Mutating a nanobody against a Mucilaginibacter thioesterase

The starting design was a nanobody of 120 residues, and the prediction gave it no settled place on its target, a thioesterase from Mucilaginibacter. All structures and binding effects described here were computed, and none was measured.

The target sequence, possibly one domain of the enzyme, was: MEELTICYEYDFALTVRKKNGRLYKNHHIGAIGISFSTALFDAYTILKKQKCEILAINHVKAKSIAFAFDKDGAAVKISLKDRPPVMPDDYEKELSRLPKKH

The starting nanobody was: QVQLQESGGGLVQPGGSLRLSCAASGSVFNIVLTGWYRQAPGKQREQVATITINGRTNYADSVKGRFTISRDNAKNTVYLQMNSLKPEDTAVYYCNAKRLTYETIVEDSWGQGTQVTVSS

This is the structural model for those sequences.
């Protein structure tokens, strides 16, 4: 019997510089991770491929979810409405942990 | 995406041992399950061993007590130690990683496979 894996869905509202050089202050991107840091890194990786630079985290919505794997290895996503998500104390500290490229 | 590279396969006599390695690169964060599968000619691919992000392992009955899955997080590498090998263990062994993504529930990544042949 597979145990549930707890993870978190985040909706990041970011200030980004897109590849055309323009600044977008409320760019929303969804991400999922076992922690805030891994989810933020997922968003960073997507945006880096699009040649977008994250300048700030303005707002984050989050919820807890769980995954189970059935007998064939397929994942089933389960929403955990009553479990508060893990949120960091300091968005700027989390952002400073991302790789920097100039 | 995650790129997986298997190594360590080969030809071995019955009773022998091999250690398979699966090195992960690329987007290696959010991997929640990594495992080994095998496919012999004319047969369906079957799960051999898995290890979760929490370190919980699961084994096929046919390999329990003989095979051990382990992980080195610093190297992003998963190992399958195969002892007391039998001719029925002959197969192509594939590494699989399941990564959480926002767009899909789970993204599967597969290696290209490594041949294990157990023969007298």
């Amino acid at each position: 019997m597979e145990e549930l894996t707890i993870c978190y869905e985040y909706d990041f509202a970011l200030t980004v510089r897109k590849k055309n050089g323009r600044l977008y202050k409320n760019h929303h991107i969804g991400a999922i991770g076992i922690s805030f840091s891994t989810a933020l890194f997922d968003a960073y990786t997507i945006l880096k491929k699009q040649k977008c630079e994250i300048l700030a985290i303005n707002h984050v919505k989050a919820k807890s979810i769980a995954f189970a794997f059935d007998k064939d290895g397929a994942a089933v996503k389960i929403s955990l409405k009553d479990r508060p998500p893990v949120m960091p104390d300091d968005y700027e500290k989390e952002l400073s942990r991302l790789p920097k490229k100039h | 995406q995650v790129q997986l590279q298997e190594s360590g396969g080969g030809l071995v006599q019955p009773g022998g041992s091999l250690r398979l390695s699966c090195a992960a690169s690329g987007s290696v964060f959010n991997i929640v399950l990594t495992g080994w599968y095998r496919q012999a000619p004319g047969k369906q691919r079957e799960q051999v061993a898995t290890i979760t992000i929490n370190g919980r392992t699961n084994y096929a009955d046919s390999v329990k007590g003989r095979f051990t899955i382990s992980r080195d997080n610093a190297k992003n590498t998963v190992y399958l130690q195969m002892n007391s090998l039998k001719p029925e263990d002959t197969a192509v062994y594939y590494c699989n990683a399941k990564r959480l993504t926002y767009e899909t529930i789970v993204e599967d990544s597969w290696g290209q496979g490594t041949q294990v042949t157990v023969s007298s």

Residues are numbered sequentially along each chain, without an antibody numbering scheme. Every mutation lay in one of the nanobody's binding loops, CDR1, CDR2 or CDR3. Each design was made from, and compared with, the best so far, which I will call the working design.

The first design, Arg99Asn/Tyr102Ser, replaced a charged and an aromatic side chain in CDR3 with smaller polar ones. Without a reliable pose, neither old residue had identifiable partners. Computed binding went down, and the nanobody remained unplaced, leaving the cause unclear.

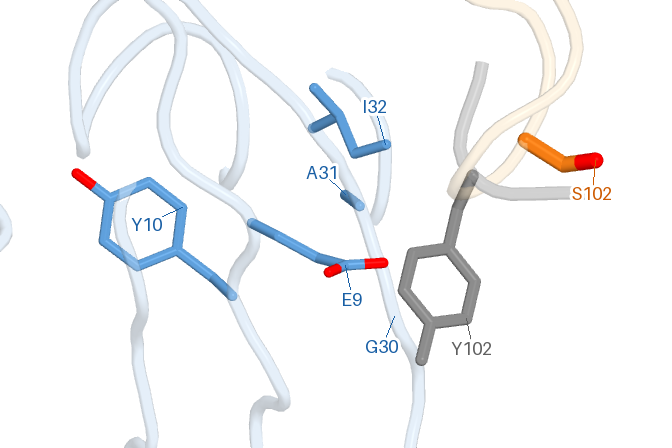
Tyr102Ser, with the old side chain gray, the new one orange, and target residues including Glu9 and Ile32 blue. Each close-up shows one of several predicted models, with close polar atoms joined by dashes; the discussion ignores those that don't recur across predictions.

Asn54Arg/Ile105Gly added a positive charge to CDR2 and removed a hydrophobic side chain from CDR3, at positions with no known contacts. Predicted binding stayed about level, no pose emerged, and the starting design was kept.

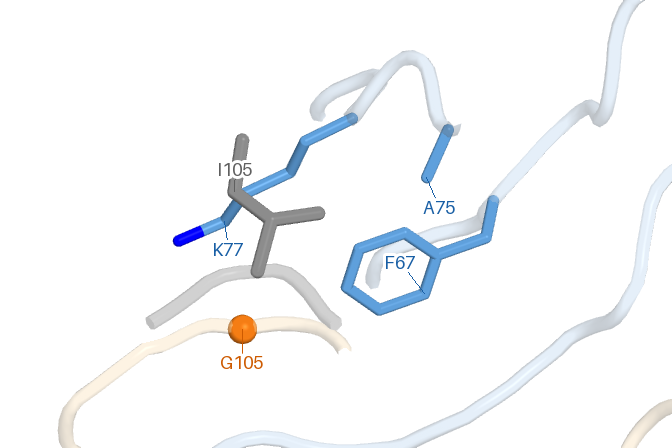
Ile105Gly beside target Phe67, Ala75 and Lys77.

Leu33Gly/Lys98Thr shortened one residue in CDR1 and another in CDR3, both without assigned partners. This design came out behind in the prediction, with no dependable interface to show why.

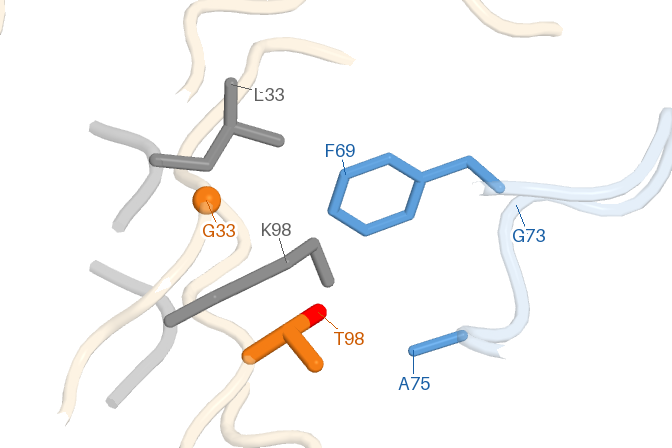
Leu33Gly/Lys98Thr near target Phe69, Gly73 and Ala75.

Tyr102Leu exchanged the unplaced CDR3 ring for an aliphatic side chain. It made little difference to computed binding, the pose stayed uncertain, and tyrosine was retained.

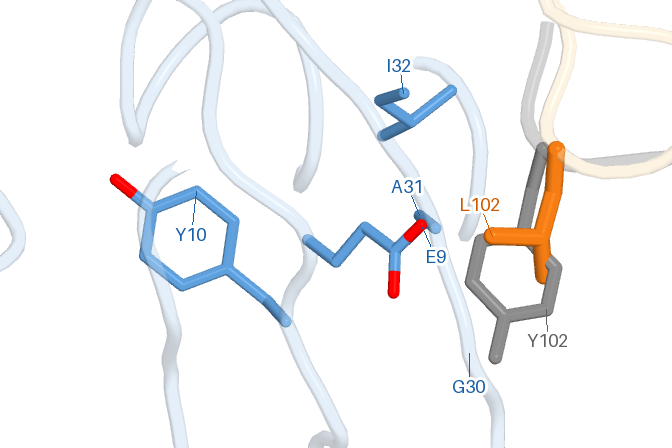
Tyr102Leu with target Glu9, Tyr10 and Ile32.

Ser27Asn put an amide in place of a CDR1 hydroxyl that had no known partner. The mutation was expected neither to help nor to hurt, left the pose unresolved, and was dropped.

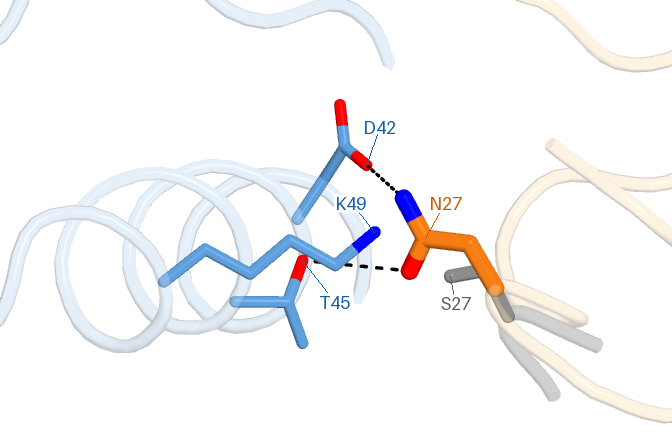
Ser27Asn near target Asp42, Thr45 and Lys49.

Val32Phe/Lys98His introduced rings into CDR1 and CDR3, where contacts were undefined. The design was predicted to bind more weakly, and its placement was too doubtful to suggest a reason.

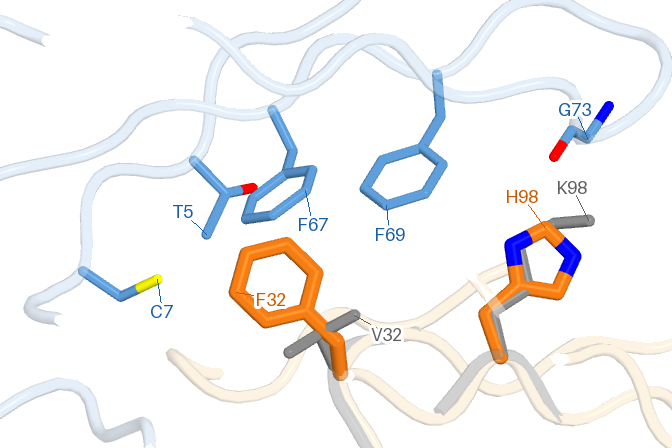
Val32Phe/Lys98His near target Phe67 and Phe69, with the old binder laid onto the new pose.

Arg56Met/Thr101Met replaced a charged CDR2 residue and a polar CDR3 residue, neither with established contacts. Computed binding fell, again without a structural explanation, so the starting design stayed.

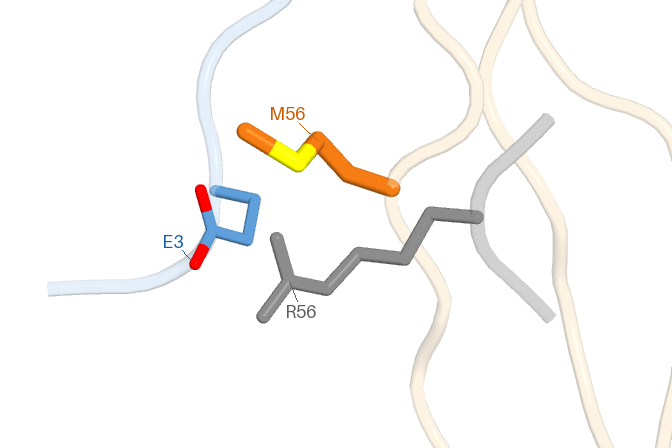
Arg56Met beside target Glu3.

Phe29His/Thr101Asn made a CDR1 ring polar and gave CDR3 an amide, at positions without known partners. Computed binding rose sharply, and this became the working design. The nanobody now had a defined pose. Its His29 lay against the target's helical Thr38, Phe41 and Asp42 and hydrogen bonded to that aspartate, while its Asn101 only grazed target Ile32. A ring that can both pack and hydrogen bond plausibly suited this partly polar patch, although neither mutation was tried alone.

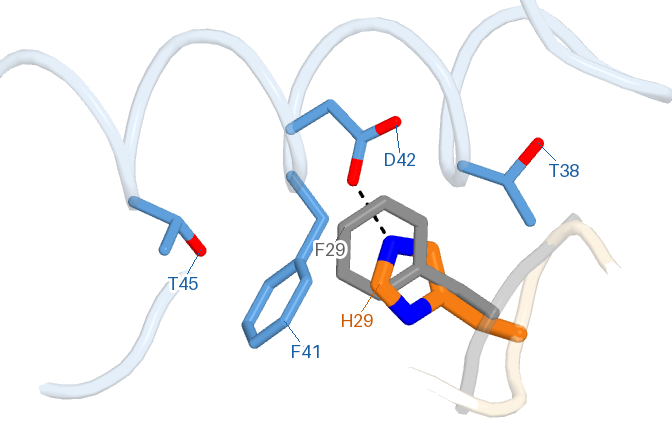
Phe29His against target Thr38, Phe41 and Asp42.

Asn30His changed the next CDR1 residue, which hydrogen bonded to the backbone of target Ile32 and Ile34, and to target Thr38 and Asp42. The mutation was predicted to impair binding severely. The defined pose disappeared, probably because a bulkier ring could not reproduce the bonding geometry of the compact amide.

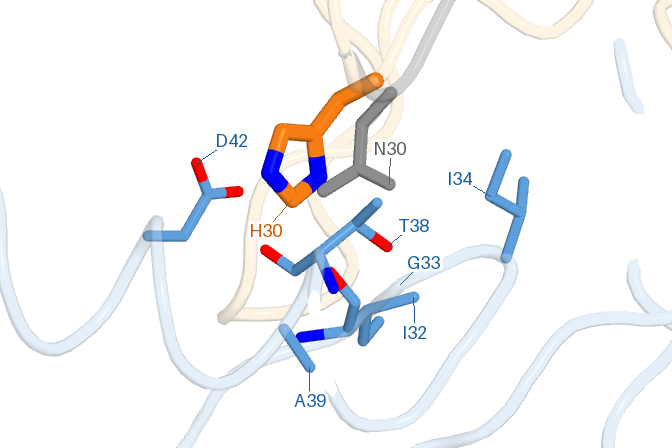
Asn30His laid onto the earlier pose, among target Ile32, Ile34, Thr38 and Asp42.

Asn30Lys/Arg56Ile altered that same hydrogen-bonding asparagine along with the arginine that rested on target Glu3 and formed a salt bridge to it. The design came out far behind in the prediction and had no reliable pose. Lysine is long and cannot accept hydrogen bonds as an amide does, though removing the salt bridge may also have mattered.

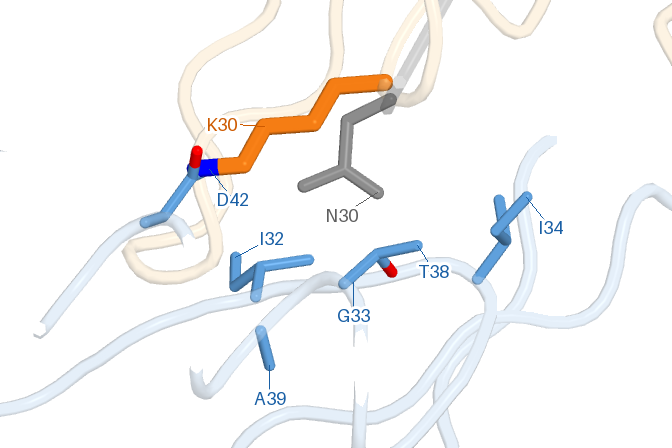
Asn30Lys laid onto the earlier pose, near target Ile32, Ile34, Thr38 and Asp42.

In Arg99Tyr/Ile105Val, the old arginine had formed a salt bridge with target Asp42, and the isoleucine had leaned on target Phe67. Computed binding dropped steeply, and the placement became uncertain. Loss of the charge pair, reduced hydrophobic contact, or both could have been responsible.

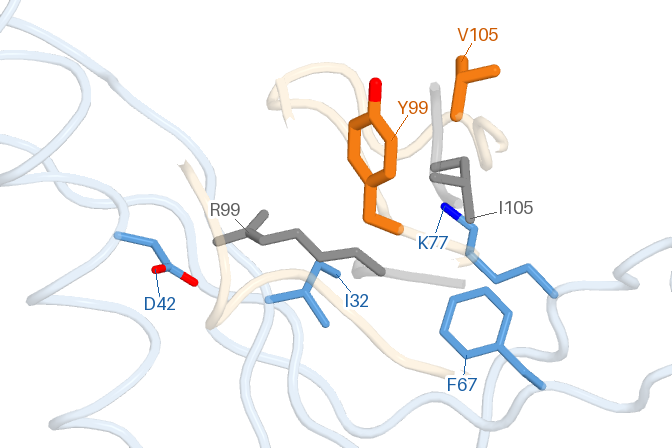
Arg99Tyr/Ile105Val with target Ile32, Asp42, Phe67 and Lys77.

Asn30Ser put a smaller polar group into the hydrogen-bond network linking the nanobody to the target's backbone and helix. The design was predicted to bind much more weakly, with no settled pose. Since smaller and larger replacements both fared badly, the site seemed to need asparagine's particular reach and its paired donor and acceptor.

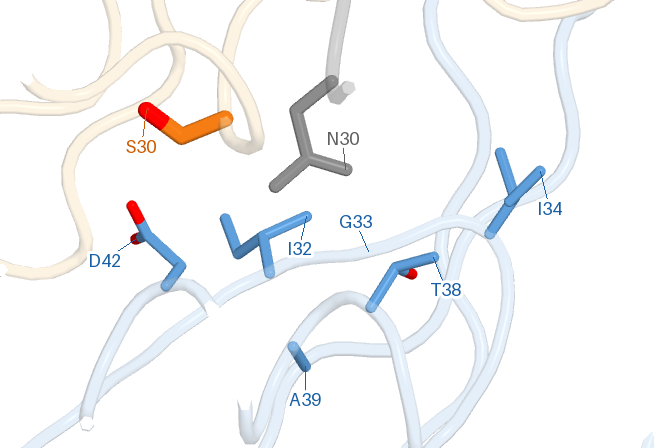
Asn30Ser among target Ile32, Ile34, Thr38 and Asp42.

Asn54Tyr/Arg56Lys changed CDR2, where the asparagine brushed target Glu3, Leu4 and Thr5 and the arginine paired with that glutamate. Computed binding was essentially unchanged, and the pair was not kept. The tyrosine hydrogen bonded to the backbone of target Ile6, but the lysine scarcely reached target Glu3, so a gain may have offset a loss.

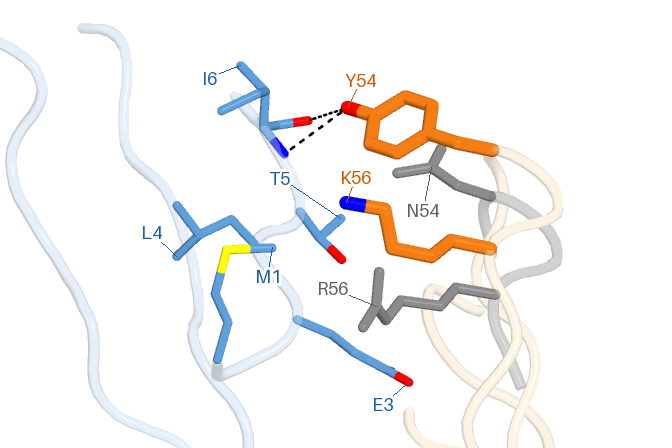
Asn54Tyr/Arg56Lys beside target Glu3, Thr5 and Ile6.

His29Phe/Tyr102Leu reverted the histidine that bonded to target Asp42 and replaced the tyrosine that lay across target Glu9, Gly30, Ala31 and Ile32. The pair was expected to hurt binding badly, and the pose was lost. Phenylalanine cannot make histidine's hydrogen bond, which was one likely cause. The leucine may have contributed too, since its earlier neutral result came from a nanobody with no defined pose.

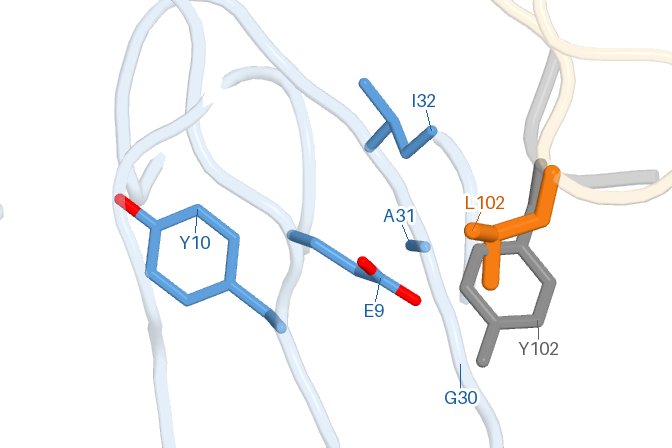
Tyr102Leu near target Glu9, Gly30, Ala31 and Ile32.

Thr52Ser removed a methyl group from a CDR2 residue that had no consistent contact with the target. This design was predicted to bind far more tightly and became the working design. The serine hydrogen bonded to target Glu3, as did nanobody Asn54. Elsewhere, nanobody Val32 settled against target Phe67, and nanobody Leu100 against target Ile34. Losing the methyl may have freed the hydroxyl to face the glutamate and let all three loops sit more closely.

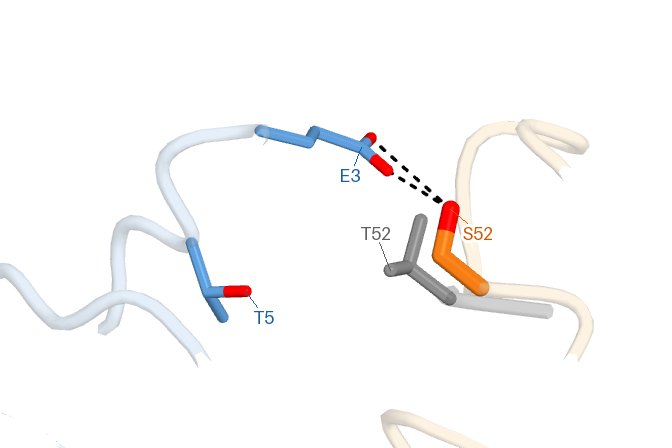
Thr52Ser beside target Glu3 and Thr5.

Asn54Tyr/Ile105Leu replaced the asparagine now packed against and bonded to target Glu3, and the isoleucine now touching target Ile32 and Phe67. Computed binding went up, and both mutations were carried forward. The tyrosine lay along target Glu3 and Thr5 and bonded to the backbone of target Ile6, while the leucine met target Phe67 and Lys77. Nanobody Tyr102 gained a hydrogen bond to target Glu9, although nanobody Val32 and Ile53 lost their respective contacts with target Phe67 and Ile34. A better fit along the target's strands was a plausible cause, but neither mutation could be credited alone.

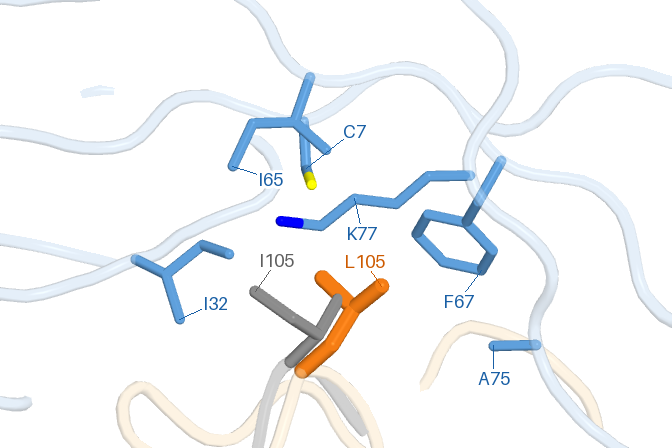
Ile105Leu among target Ile32, Phe67 and Lys77.

Tyr102Asn shortened the CDR3 residue that bonded to target Glu9 and covered it along with target Gly30, Ala31 and Ile32. Computed binding fell a long way. The asparagine made only a hydrogen bond to the backbone of target Gly30, apparently a poor substitute for the ring's broad contact and its reach to the glutamate.

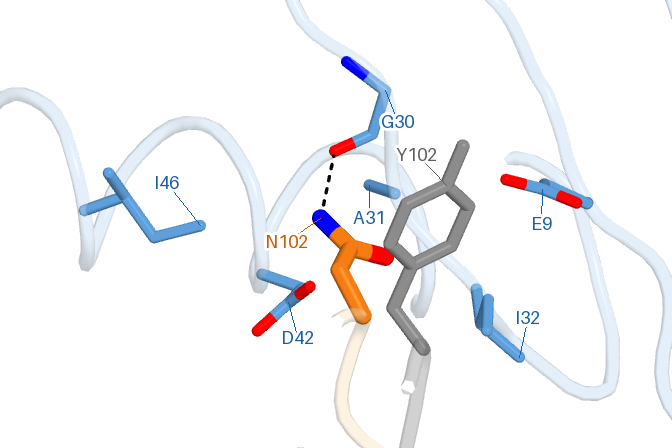
Tyr102Asn beside target Glu9, Gly30, Ala31 and Ile32.

Leu105Val trimmed the side chain resting on target Phe67 and Lys77. It came out behind in the prediction, so leucine stayed. Valine still touched target Phe67 but no longer reached the lysine. Nanobody Val32 regained its contact with target Phe67, while nanobody Tyr102 lost its bond to target Glu9, suggesting that leucine's length helped to position CDR3.

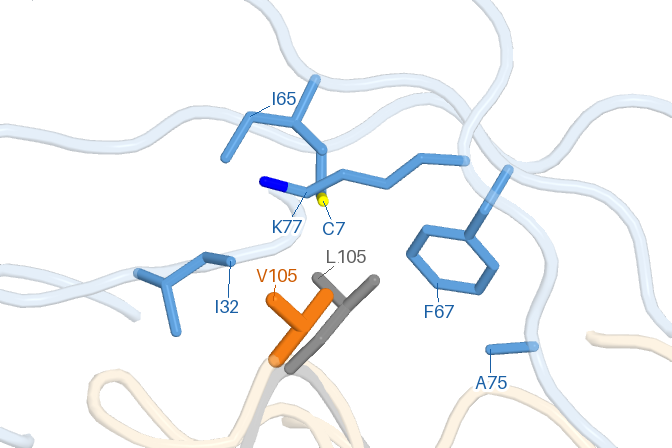
Leu105Val near target Phe67 and Lys77.

Ser52Arg/Leu105Arg put long, positive side chains in place of the serine bonded to target Glu3 and the leucine against target Phe67 and Lys77. The pair was predicted to impair binding greatly and was dropped. New salt bridges did form, from nanobody Arg52 and Arg56 to target Glu3 and from nanobody Arg105 to target Glu9. However, nanobody Asn30 lost its bonds to target Asp42 and the backbone of target Ile34, and nanobody Tyr54 came away from target Glu3. Making room for the arginines may have shifted the nanobody, costing more than the charge pairs returned.

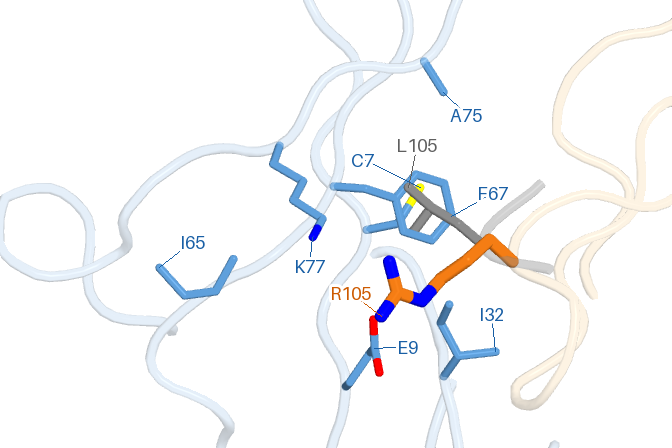
Leu105Arg with target Glu9, Phe67 and Lys77.

The best design overall carried Phe29His/Thr52Ser/Asn54Tyr/Thr101Asn/Ile105Leu. It was predicted to bind far more tightly than the starting nanobody, through a confidently modelled interface.

Its sequence was: QVQLQESGGGLVQPGGSLRLSCAASGSVHNIVLTGWYRQAPGKQREQVATISIYGRTNYADSVKGRFTISRDNAKNTVYLQMNSLKPEDTAVYYCNAKRLNYETLVEDSWGQGTQVTVSS

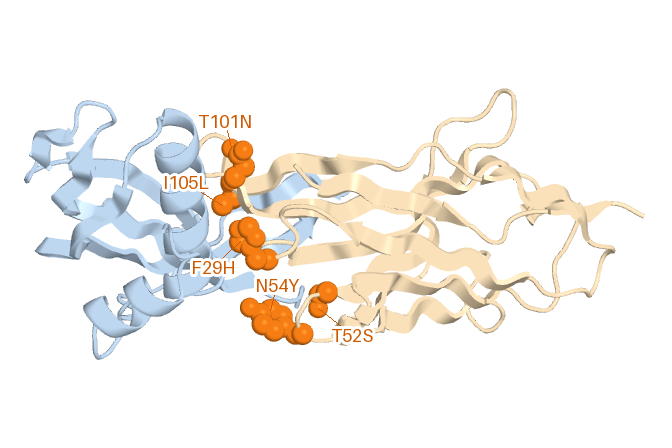
The whole final complex, with the target pale blue, the nanobody pale orange, and the side chains that differ from the start as orange spheres.

On this target, the predictions favored precise polar contacts at the helix: histidine at nanobody position 29 against target Thr38, Phe41 and Asp42, asparagine at 30 linking that helix to the neighboring backbone, and arginine at 99 paired with the aspartate. Near the target's N terminus, they favored a small serine at 52 bonded to target Glu3, with tyrosine at 54 and arginine at 56 alongside. The evidence was clearest for positions 30 and 52, which were each mutated alone.

Across the target's strands, the favored design placed tyrosine at 102 over target Glu9 and Gly30 to Ile32, and leucine at 105 against target Phe67 and Lys77. Nanobody Val32, Leu33, Lys98, Leu100 and Val106 covered the largely hydrophobic surface around target Phe67 and Phe69. The predictions argued against replacing nanobody Asn30, putting a small polar residue at 102, shortening 105 to valine, or adding bulky charges at 52 and 105 together, even when they made new salt bridges.